# Reading a nanobody's grip on a GIY-YIG nuclease, one mutation at a time

The surface in question is mostly one face of a helix, where greasy side chains sit between acidic ones and an arginine. Beside it run a strand edge and a short loop offering an aspartate and a lysine. The target is a GIY-YIG nuclease family protein, from a family known for cutting DNA, and the binder is a nanobody. Everything here, from the structures to the binding outcomes, is computed; nothing was measured in a lab.

Target sequence: MTDKRLLKQQYLETKTRAGVYMIRNRVTGRVLVAGAGDAQGALNRHRFELRQGSHRNRLLRQDWLSHGETSFTFEVLDMVKPGADTAADITRELADLLVLWRQEIPCHGALDYEPDRSAP

Starting nanobody: QVKLEESGGGSVQAGGSLRLSCAASGHISSINIMGWFRQVPGKEREGVARITSHNGNTWYADSVRDRFTISQDNAKNTVYLQMNSLKLEDTAIYYCTLVSVVRSPGRHTYSVWGQGTQVTVSS

Predicted starting complex, target first:
């Protein structure tokens, strides 16, 4: 019984890469604030796609081309607490952190790289 | 319902230090962010430092990184901002803030602002 609890804890600790991240253009003030199951991995993928010219976000690509990579910062804002008990707990905490950080960072309207997607 | 009590402001010469405190009272969710914004009269408020309650993660504006340190005492629902190596540009009104999650009806935030405390740095 203790061995199964230890294995579950080890599994959950390997899932603690979940967090909220930000990509910010210092020239335009625009930001992307988002959550991911692997926050650093998501930042790495965004940077790679921008360098390759394959990034799907048109506004982000336009700013990248106009102002260059050095105008951007890539940072993890916050992480899900290590040792969360379940995948559902991790998902819930990530959602809470995301809404908190989107409130704390000016990231709405014209400042948002990912505006409302209800009307593509 | 949540109330913030700020203290610790004042005047200091450039290069000096001050420590701000902010104590929260009332019903406070276990997942919240506390911290400070500051405002120079005639300019927009800017974020200074924040700390998350659940894991103690910190964030700092670039202009204060390495000079300011935010910390918490969760038993007292209190956060502290240690401001070292103060510059003339740090002169502002500092507002304590608290943001929590409310999940009913639907997930959203609830924000509280303190009344502000003056910090003045002189040469």

Numbering simply counts along each chain. In the starting model, the nanobody's CDR1 and CDR3 lie on the target helix around Leu100 and Trp101, while CDR2 reaches from Trp101 to the strand residues Leu77 and Asp78. Each round tests one or two mutations on the parent sequence, meaning the best design so far.

## Round 1: Asn57Ile

Asn57, in the binder's CDR2, hydrogen-bonds to the target's Asp78 and packs against it. Isoleucine keeps the bulk but drops the polar group.

Evaluated Asn57Ile: this binder is predicted to bind about as strongly as the parent sequence, which stays unchanged. Ile57 still packs on Asp78, and nearby CDR2 contacts reshuffle, with His54 now bonding to Asp78 instead of Glu93. Losing one polar contact may simply be offset by those shifts.

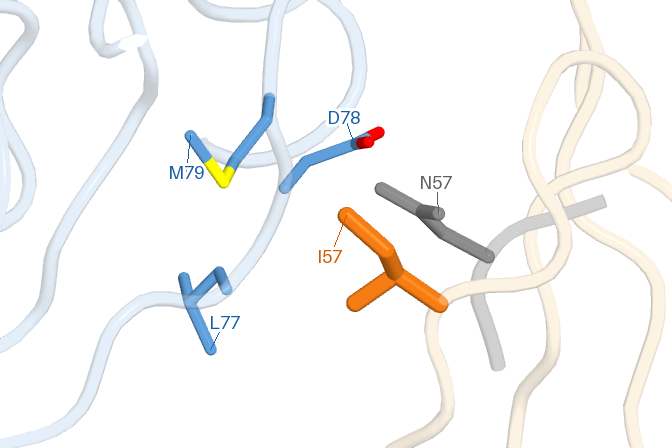
Asn57Ile beside target residues Leu77, Asp78 and Met79, with the old side chain in gray, the new one in orange and the target in blue. Each close-up shows one of several predicted models, with close polar atoms joined by dashes; only those that persist from model to model count as bonds in the text.

## Round 2: Val101His

Val101 sits in CDR3 and packs on the target's Asp96 and Leu100. Histidine is larger and more polar.

I'd call Val101His a predicted loser for binding the target, so the parent sequence stands. The model gives His101 no reliable placement, so its contacts can't be read. A plausible reason is that a bulkier, polar ring suits the spot against Leu100 less well than a small greasy side chain.

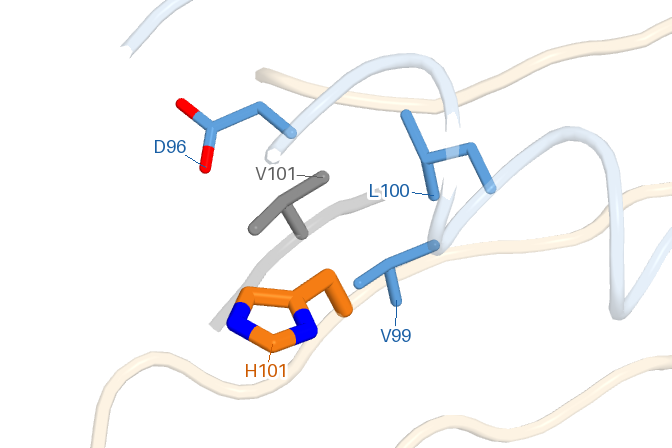
Val101His near target residues Asp96, Val99 and Leu100.

## Round 3: Val99Pro + Ser111Tyr

Both positions are in CDR3. Val99 packs on the target's Leu100, Gln103 and Glu104; Ser111 only grazes Gln103.

Consider Val99Pro + Ser111Tyr. Relative to the parent sequence, the predicted affinity is lowered, and neither mutation is kept. Neither new residue is placed with confidence. Tyrosine is much bulkier than serine, so crowding is possible, but the pair can't be separated.

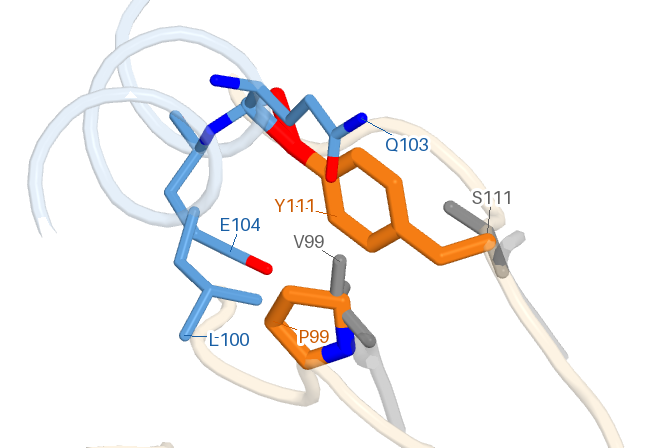
Val99Pro and Ser111Tyr near target residues Leu100, Gln103 and Glu104.

## Round 4: Arg50Phe

Arg50, in CDR2, packs on the target's Trp101 and Glu104 and forms a salt bridge with Glu104. Phenylalanine gives up the charge for an aromatic ring.

The predicted binding call for Arg50Phe is a gain, and a large one. It becomes the new parent sequence. Phe50 still packs on both residues, without the salt bridge. The likely reason is that an aromatic side chain suits Trp101 well enough to outweigh the lost charge pair.

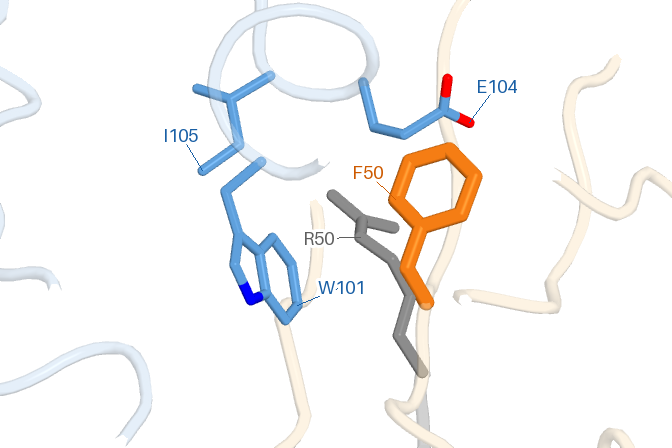
Arg50Phe against target residues Trp101, Glu104 and Ile105.

## Round 5: Ile31Phe + Ser100Thr

Ile31, in CDR1, packs on the target's Glu93. Ser100, in CDR3, makes only marginal contact with Leu100.

Swapping in Ile31Phe + Ser100Thr is predicted to leave a much weaker binder, so the parent sequence is unchanged. Yet Phe31 packs on Asp96, Leu97 and Leu100, more of the target than before, and Thr100 stays marginal. The contacts don't explain this loss.

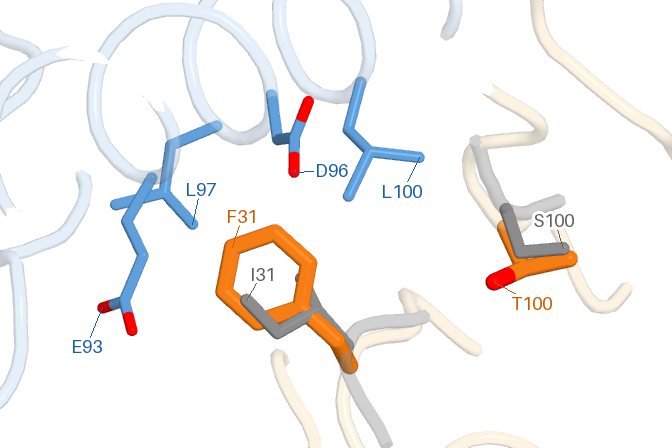
Ile31Phe and Ser100Thr near target residues Glu93, Asp96, Leu97 and Leu100.

## Round 6: Ile33Pro + Phe50Pro

Ile33, in CDR1, packs on the target's Leu100, Trp101 and Glu104. Phe50, in CDR2, packs on the last two. Both become proline.

According to the prediction, the Ile33Pro + Phe50Pro variant binds far worse than the parent sequence, and it is dropped. The whole binder shifts on the target. Pro33 keeps only Leu100, Pro50 keeps only Glu104, and His54 loses its hydrogen bonds to Asp78 and the Met79 backbone. Proline has less greasy surface than either residue it replaces, which probably contributes.

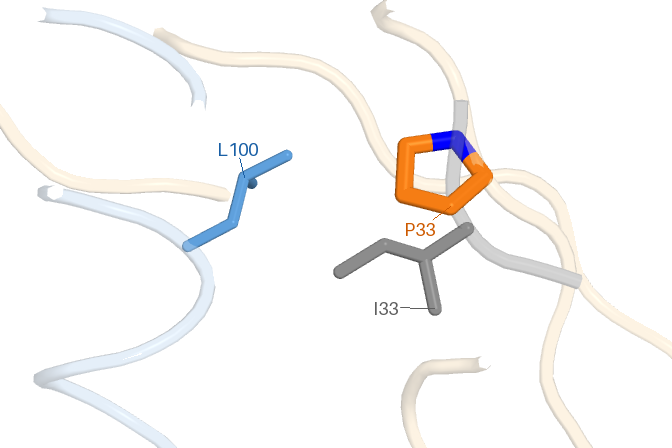
Ile33Pro at target residue Leu100, with the old binder laid onto the new pose.

## Round 7: Phe50Met + Ser100Thr

Phe50 packs on the target's Trp101 and Glu104. Methionine is also greasy, but flexible and not aromatic. Ser100 again makes only marginal contact with Leu100.

Evaluated Phe50Met + Ser100Thr: this binder is predicted to bind far more weakly than the parent sequence, which is retained. Met50 keeps Trp101 but loses Glu104, Thr100 remains marginal, and His54 loses its bond to Asp78. The missing aromatic ring is a reasonable suspect, though the threonine came along too.

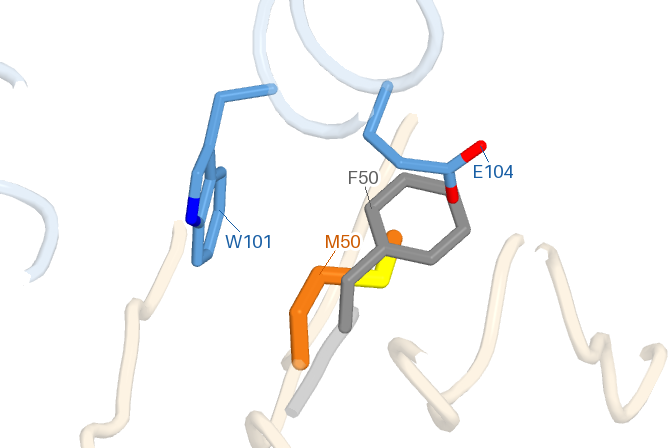
Phe50Met against target residues Trp101 and Glu104.

## Round 8: His54Val + Asn57Val

Both sit in CDR2. His54 hydrogen-bonds to the target's Asp78 and the Met79 backbone, and packs on Lys81 and Leu97. Asn57 hydrogen-bonds to the Leu77 backbone and packs on Leu77 and Asp78.

I'd call His54Val + Asn57Val a predicted loser for binding the target; the parent sequence holds. Both valines keep the packing, but all three hydrogen bonds go, since valine's side chain can't form them. Thr52 gains one to Asp78, apparently too little to compensate.

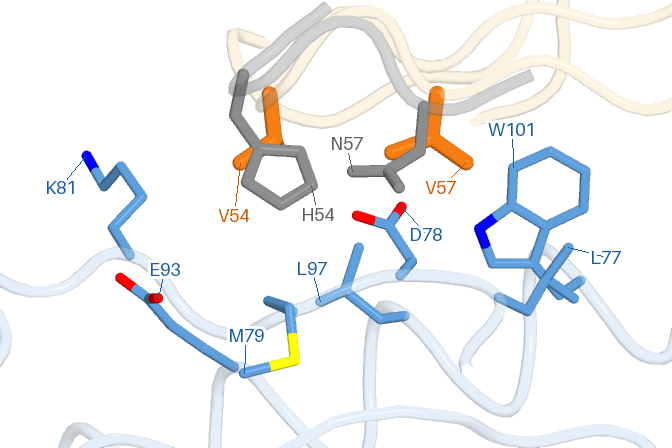
His54Val and Asn57Val among target residues Leu77, Asp78, Met79, Lys81, Glu93, Leu97 and Trp101.

## Round 9: Asn55Gly + Trp59Ala

Asn55, in CDR2, hydrogen-bonds to the target's Asp78 and the Met79 backbone. Trp59, also in CDR2, packs on Leu77, Trp101, Ile105 and Pro106. Both mutations strip the side chain back.

Consider Asn55Gly + Trp59Ala. Relative to the parent sequence, the predicted affinity is greatly lowered, and the pair is discarded. The new residues have no dependable placement. Losing tryptophan's large aromatic surface probably hurts, but glycine's share is unknown.

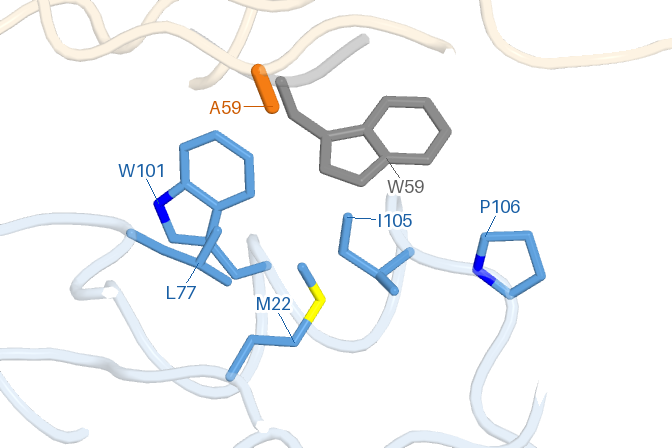
Trp59Ala near target residues Met22, Leu77, Trp101, Ile105 and Pro106.

## Round 10: Asn57Ser + Thr58Val

Asn57 hydrogen-bonds to the target's Leu77 backbone and packs on Leu77 and Asp78. Its CDR2 neighbor Thr58 just brushes Trp101.

The predicted binding call for Asn57Ser + Thr58Val is a large loss, so the parent sequence carries on. The model can't position either new side chain with confidence. Serine is shorter than asparagine and may cover less of Leu77, though Thr58Val could also matter.

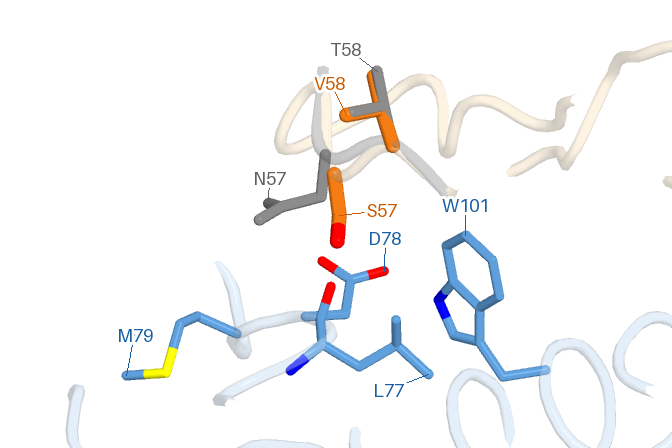
Asn57Ser and Thr58Val near target residues Leu77, Asp78, Met79 and Trp101, with the variant laid onto the earlier pose.

## Round 11: Thr109Arg + Ser111Leu

These CDR3 residues both hydrogen-bond to the target's Gln103, and Thr109 packs on it as well.

Swapping in Thr109Arg + Ser111Leu is predicted to leave a much weaker binder, and the parent sequence remains. Neither replacement has a trustworthy position. Leucine's side chain can't hydrogen-bond to Gln103, and arginine is far larger than threonine; either could be responsible.

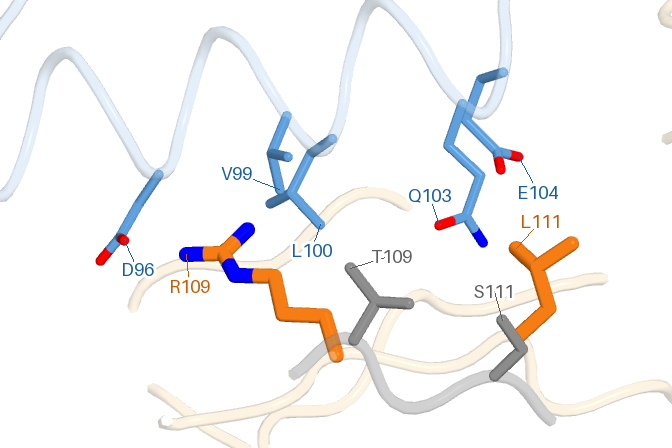
Thr109Arg and Ser111Leu near target residues Asp96, Val99, Leu100, Gln103 and Glu104, with the variant laid onto the earlier pose.

## Round 12: Asn57Met + Ser100Arg

Asn57 still holds the target's Leu77 backbone by a hydrogen bond and packs on Leu77 and Asp78. Ser100 is still marginal at Leu100.

According to the prediction, the Asn57Met + Ser100Arg variant binds better than the parent sequence and replaces it. Met57 packs on the same two residues without the hydrogen bond, Arg100 stays marginal, and Thr52 now bonds to Asp78. Methionine's long, greasy side chain may suit Leu77, but the pair shares the credit.

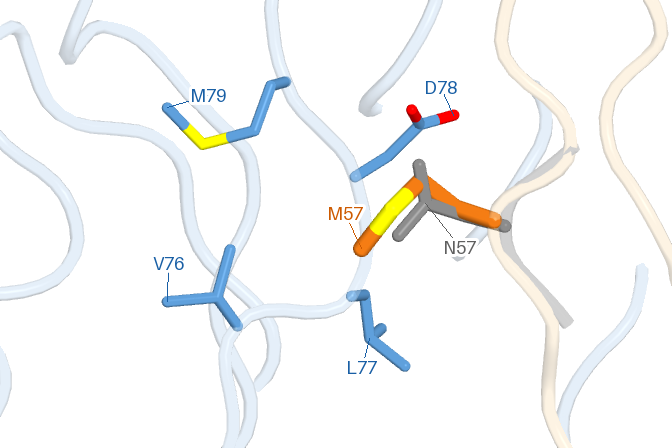
Asn57Met near target residues Val76, Leu77, Asp78 and Met79.

## Round 13: His54Gln + Arg103Tyr

In CDR2, His54 hydrogen-bonds to the target's Asp78 and the Met79 backbone, and packs on Leu97. In CDR3, Arg103 forms a salt bridge with Asp96, despite the like charge of Arg92 nearby.

Evaluated His54Gln + Arg103Tyr: this binder is predicted to bind far more weakly than the parent sequence, which is kept. Neither new residue is confidently placed. Tyrosine can't replace arginine's positive charge opposite Asp96, a likely cost, but the glutamine may contribute.

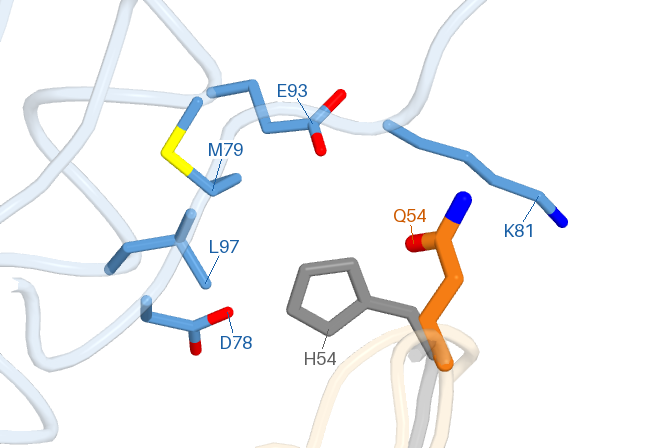
His54Gln near target residues Asp78, Met79, Lys81, Glu93 and Leu97, with the variant laid onto the earlier pose.

## Round 14: Ile33His + Val101Thr

Ile33 packs on the target's Leu100, Trp101 and Glu104, and Val101 on Asp96 and Leu100. Both mutations make the side chain more polar.

I'd call Ile33His + Val101Thr a clear predicted loser for binding the target, and the parent sequence stays. No firm contacts can be read for either new residue. Polar groups probably sit poorly against Leu100, which both positions touch.

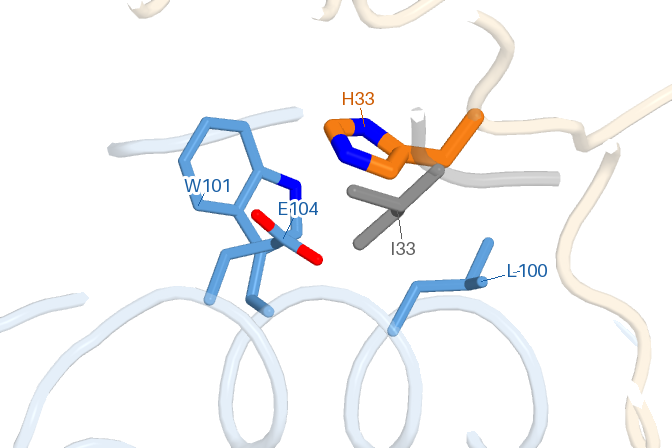
Ile33His near target residues Leu100, Trp101 and Glu104.

## Round 15: Ile31Leu + Arg107Tyr

Ile31 packs on the target's Glu93. Arg107, in CDR3, packs on Ala95 and Val99 and forms a salt bridge with Asp96.

Consider Ile31Leu + Arg107Tyr. Relative to the parent sequence, the predicted affinity is raised, and this becomes the new parent. Leu31 packs on Leu97 and Leu100, while Tyr107 hydrogen-bonds to Asp96 and packs on Val99. Greasy leucine against two leucines is a sensible match, but the tyrosine may matter as much.

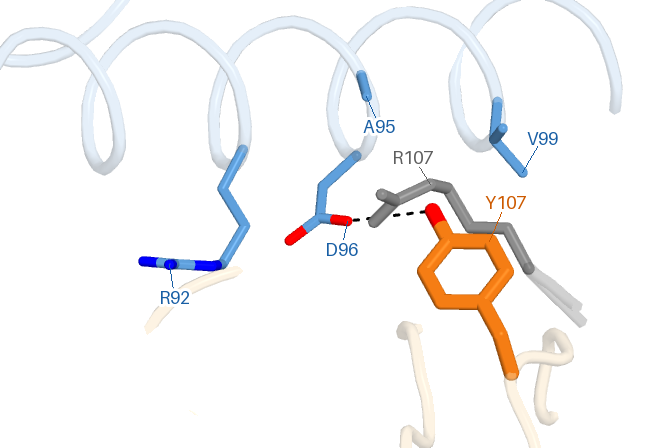
Arg107Tyr near target residues Arg92, Ala95, Asp96 and Val99.

## Round 16: Val101Leu + Tyr107Arg

Val101 packs on the target's Asp96 and Leu100. Tyr107 hydrogen-bonds to Asp96 and packs on Val99; this mutation restores the original arginine.

The predicted binding call for Val101Leu + Tyr107Arg is a loss, so the parent sequence is not replaced. Leu101 adds contact with Val99, and Arg107 regains its salt bridge with Asp96. But Arg107 also sits near Arg92, and that like charge may be part of the cost.

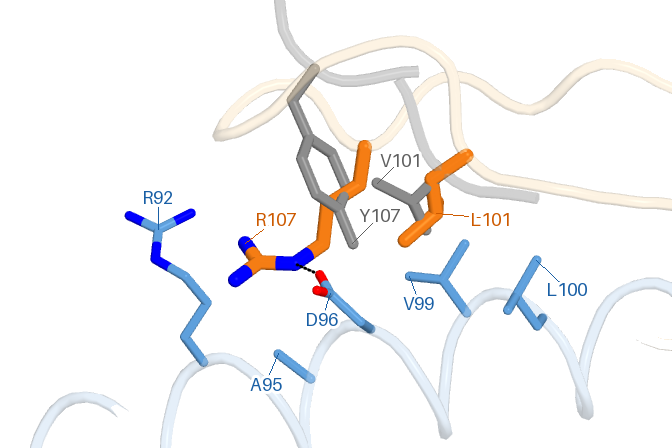
Val101Leu and Tyr107Arg near target residues Arg92, Ala95, Asp96, Val99 and Leu100.

## The final design

The best design is the parent from round 15. It carries Ile31Leu, Arg50Phe, Asn57Met, Ser100Arg and Arg107Tyr, and is predicted to bind far better than the starting nanobody.

Final nanobody: QVKLEESGGGSVQAGGSLRLSCAASGHISSLNIMGWFRQVPGKEREGVAFITSHNGMTWYADSVRDRFTISQDNAKNTVYLQMNSLKLEDTAIYYCTLVRVVRSPGYHTYSVWGQGTQVTVSS

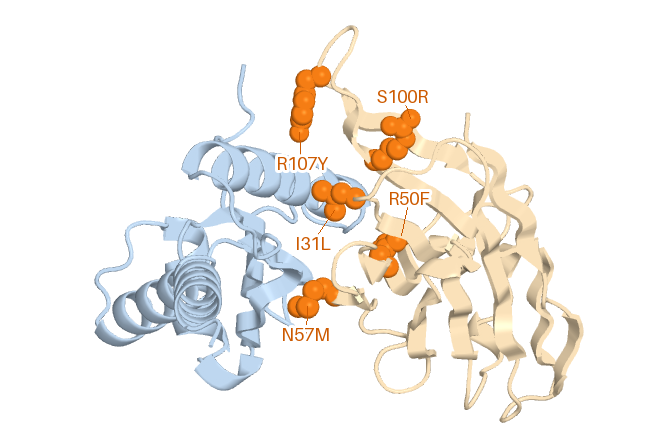
The whole final complex, with the target in pale blue, the binder in pale orange and the changed side chains as orange spheres.

## What this target wants from a binder

The predictions favor a greasy, partly aromatic center over the target's Leu100 and Trp101. Position 50 is the clearest lesson: phenylalanine beat arginine on its own, and the variants with methionine or proline there fell well behind. Ile33 and Trp59 look worth keeping, though their replacements were tested only in pairs. Val101 is best left alone: histidine lost by itself, and threonine and leucine lost in company.

Around that center, the predictions favor well-matched polar contacts. His54 and Asn55 serve Asp78 and the Met79 backbone, Arg103 pairs with Asp96, and Thr109 and Ser111 hold Gln103. Every variant that disturbed these residues fell behind, always with a second mutation involved.

Position 57 tolerates greasy side chains: isoleucine was neutral and methionine was part of a gain, while the valine and serine pairs lost. At 31, leucine appeared in a gain and phenylalanine in a large loss. At 107, tyrosine was in the better design both times it met arginine, but never in isolation. The things to avoid are proline at 33, 50 or 99, polar swaps against Leu100, and trimming away Trp59.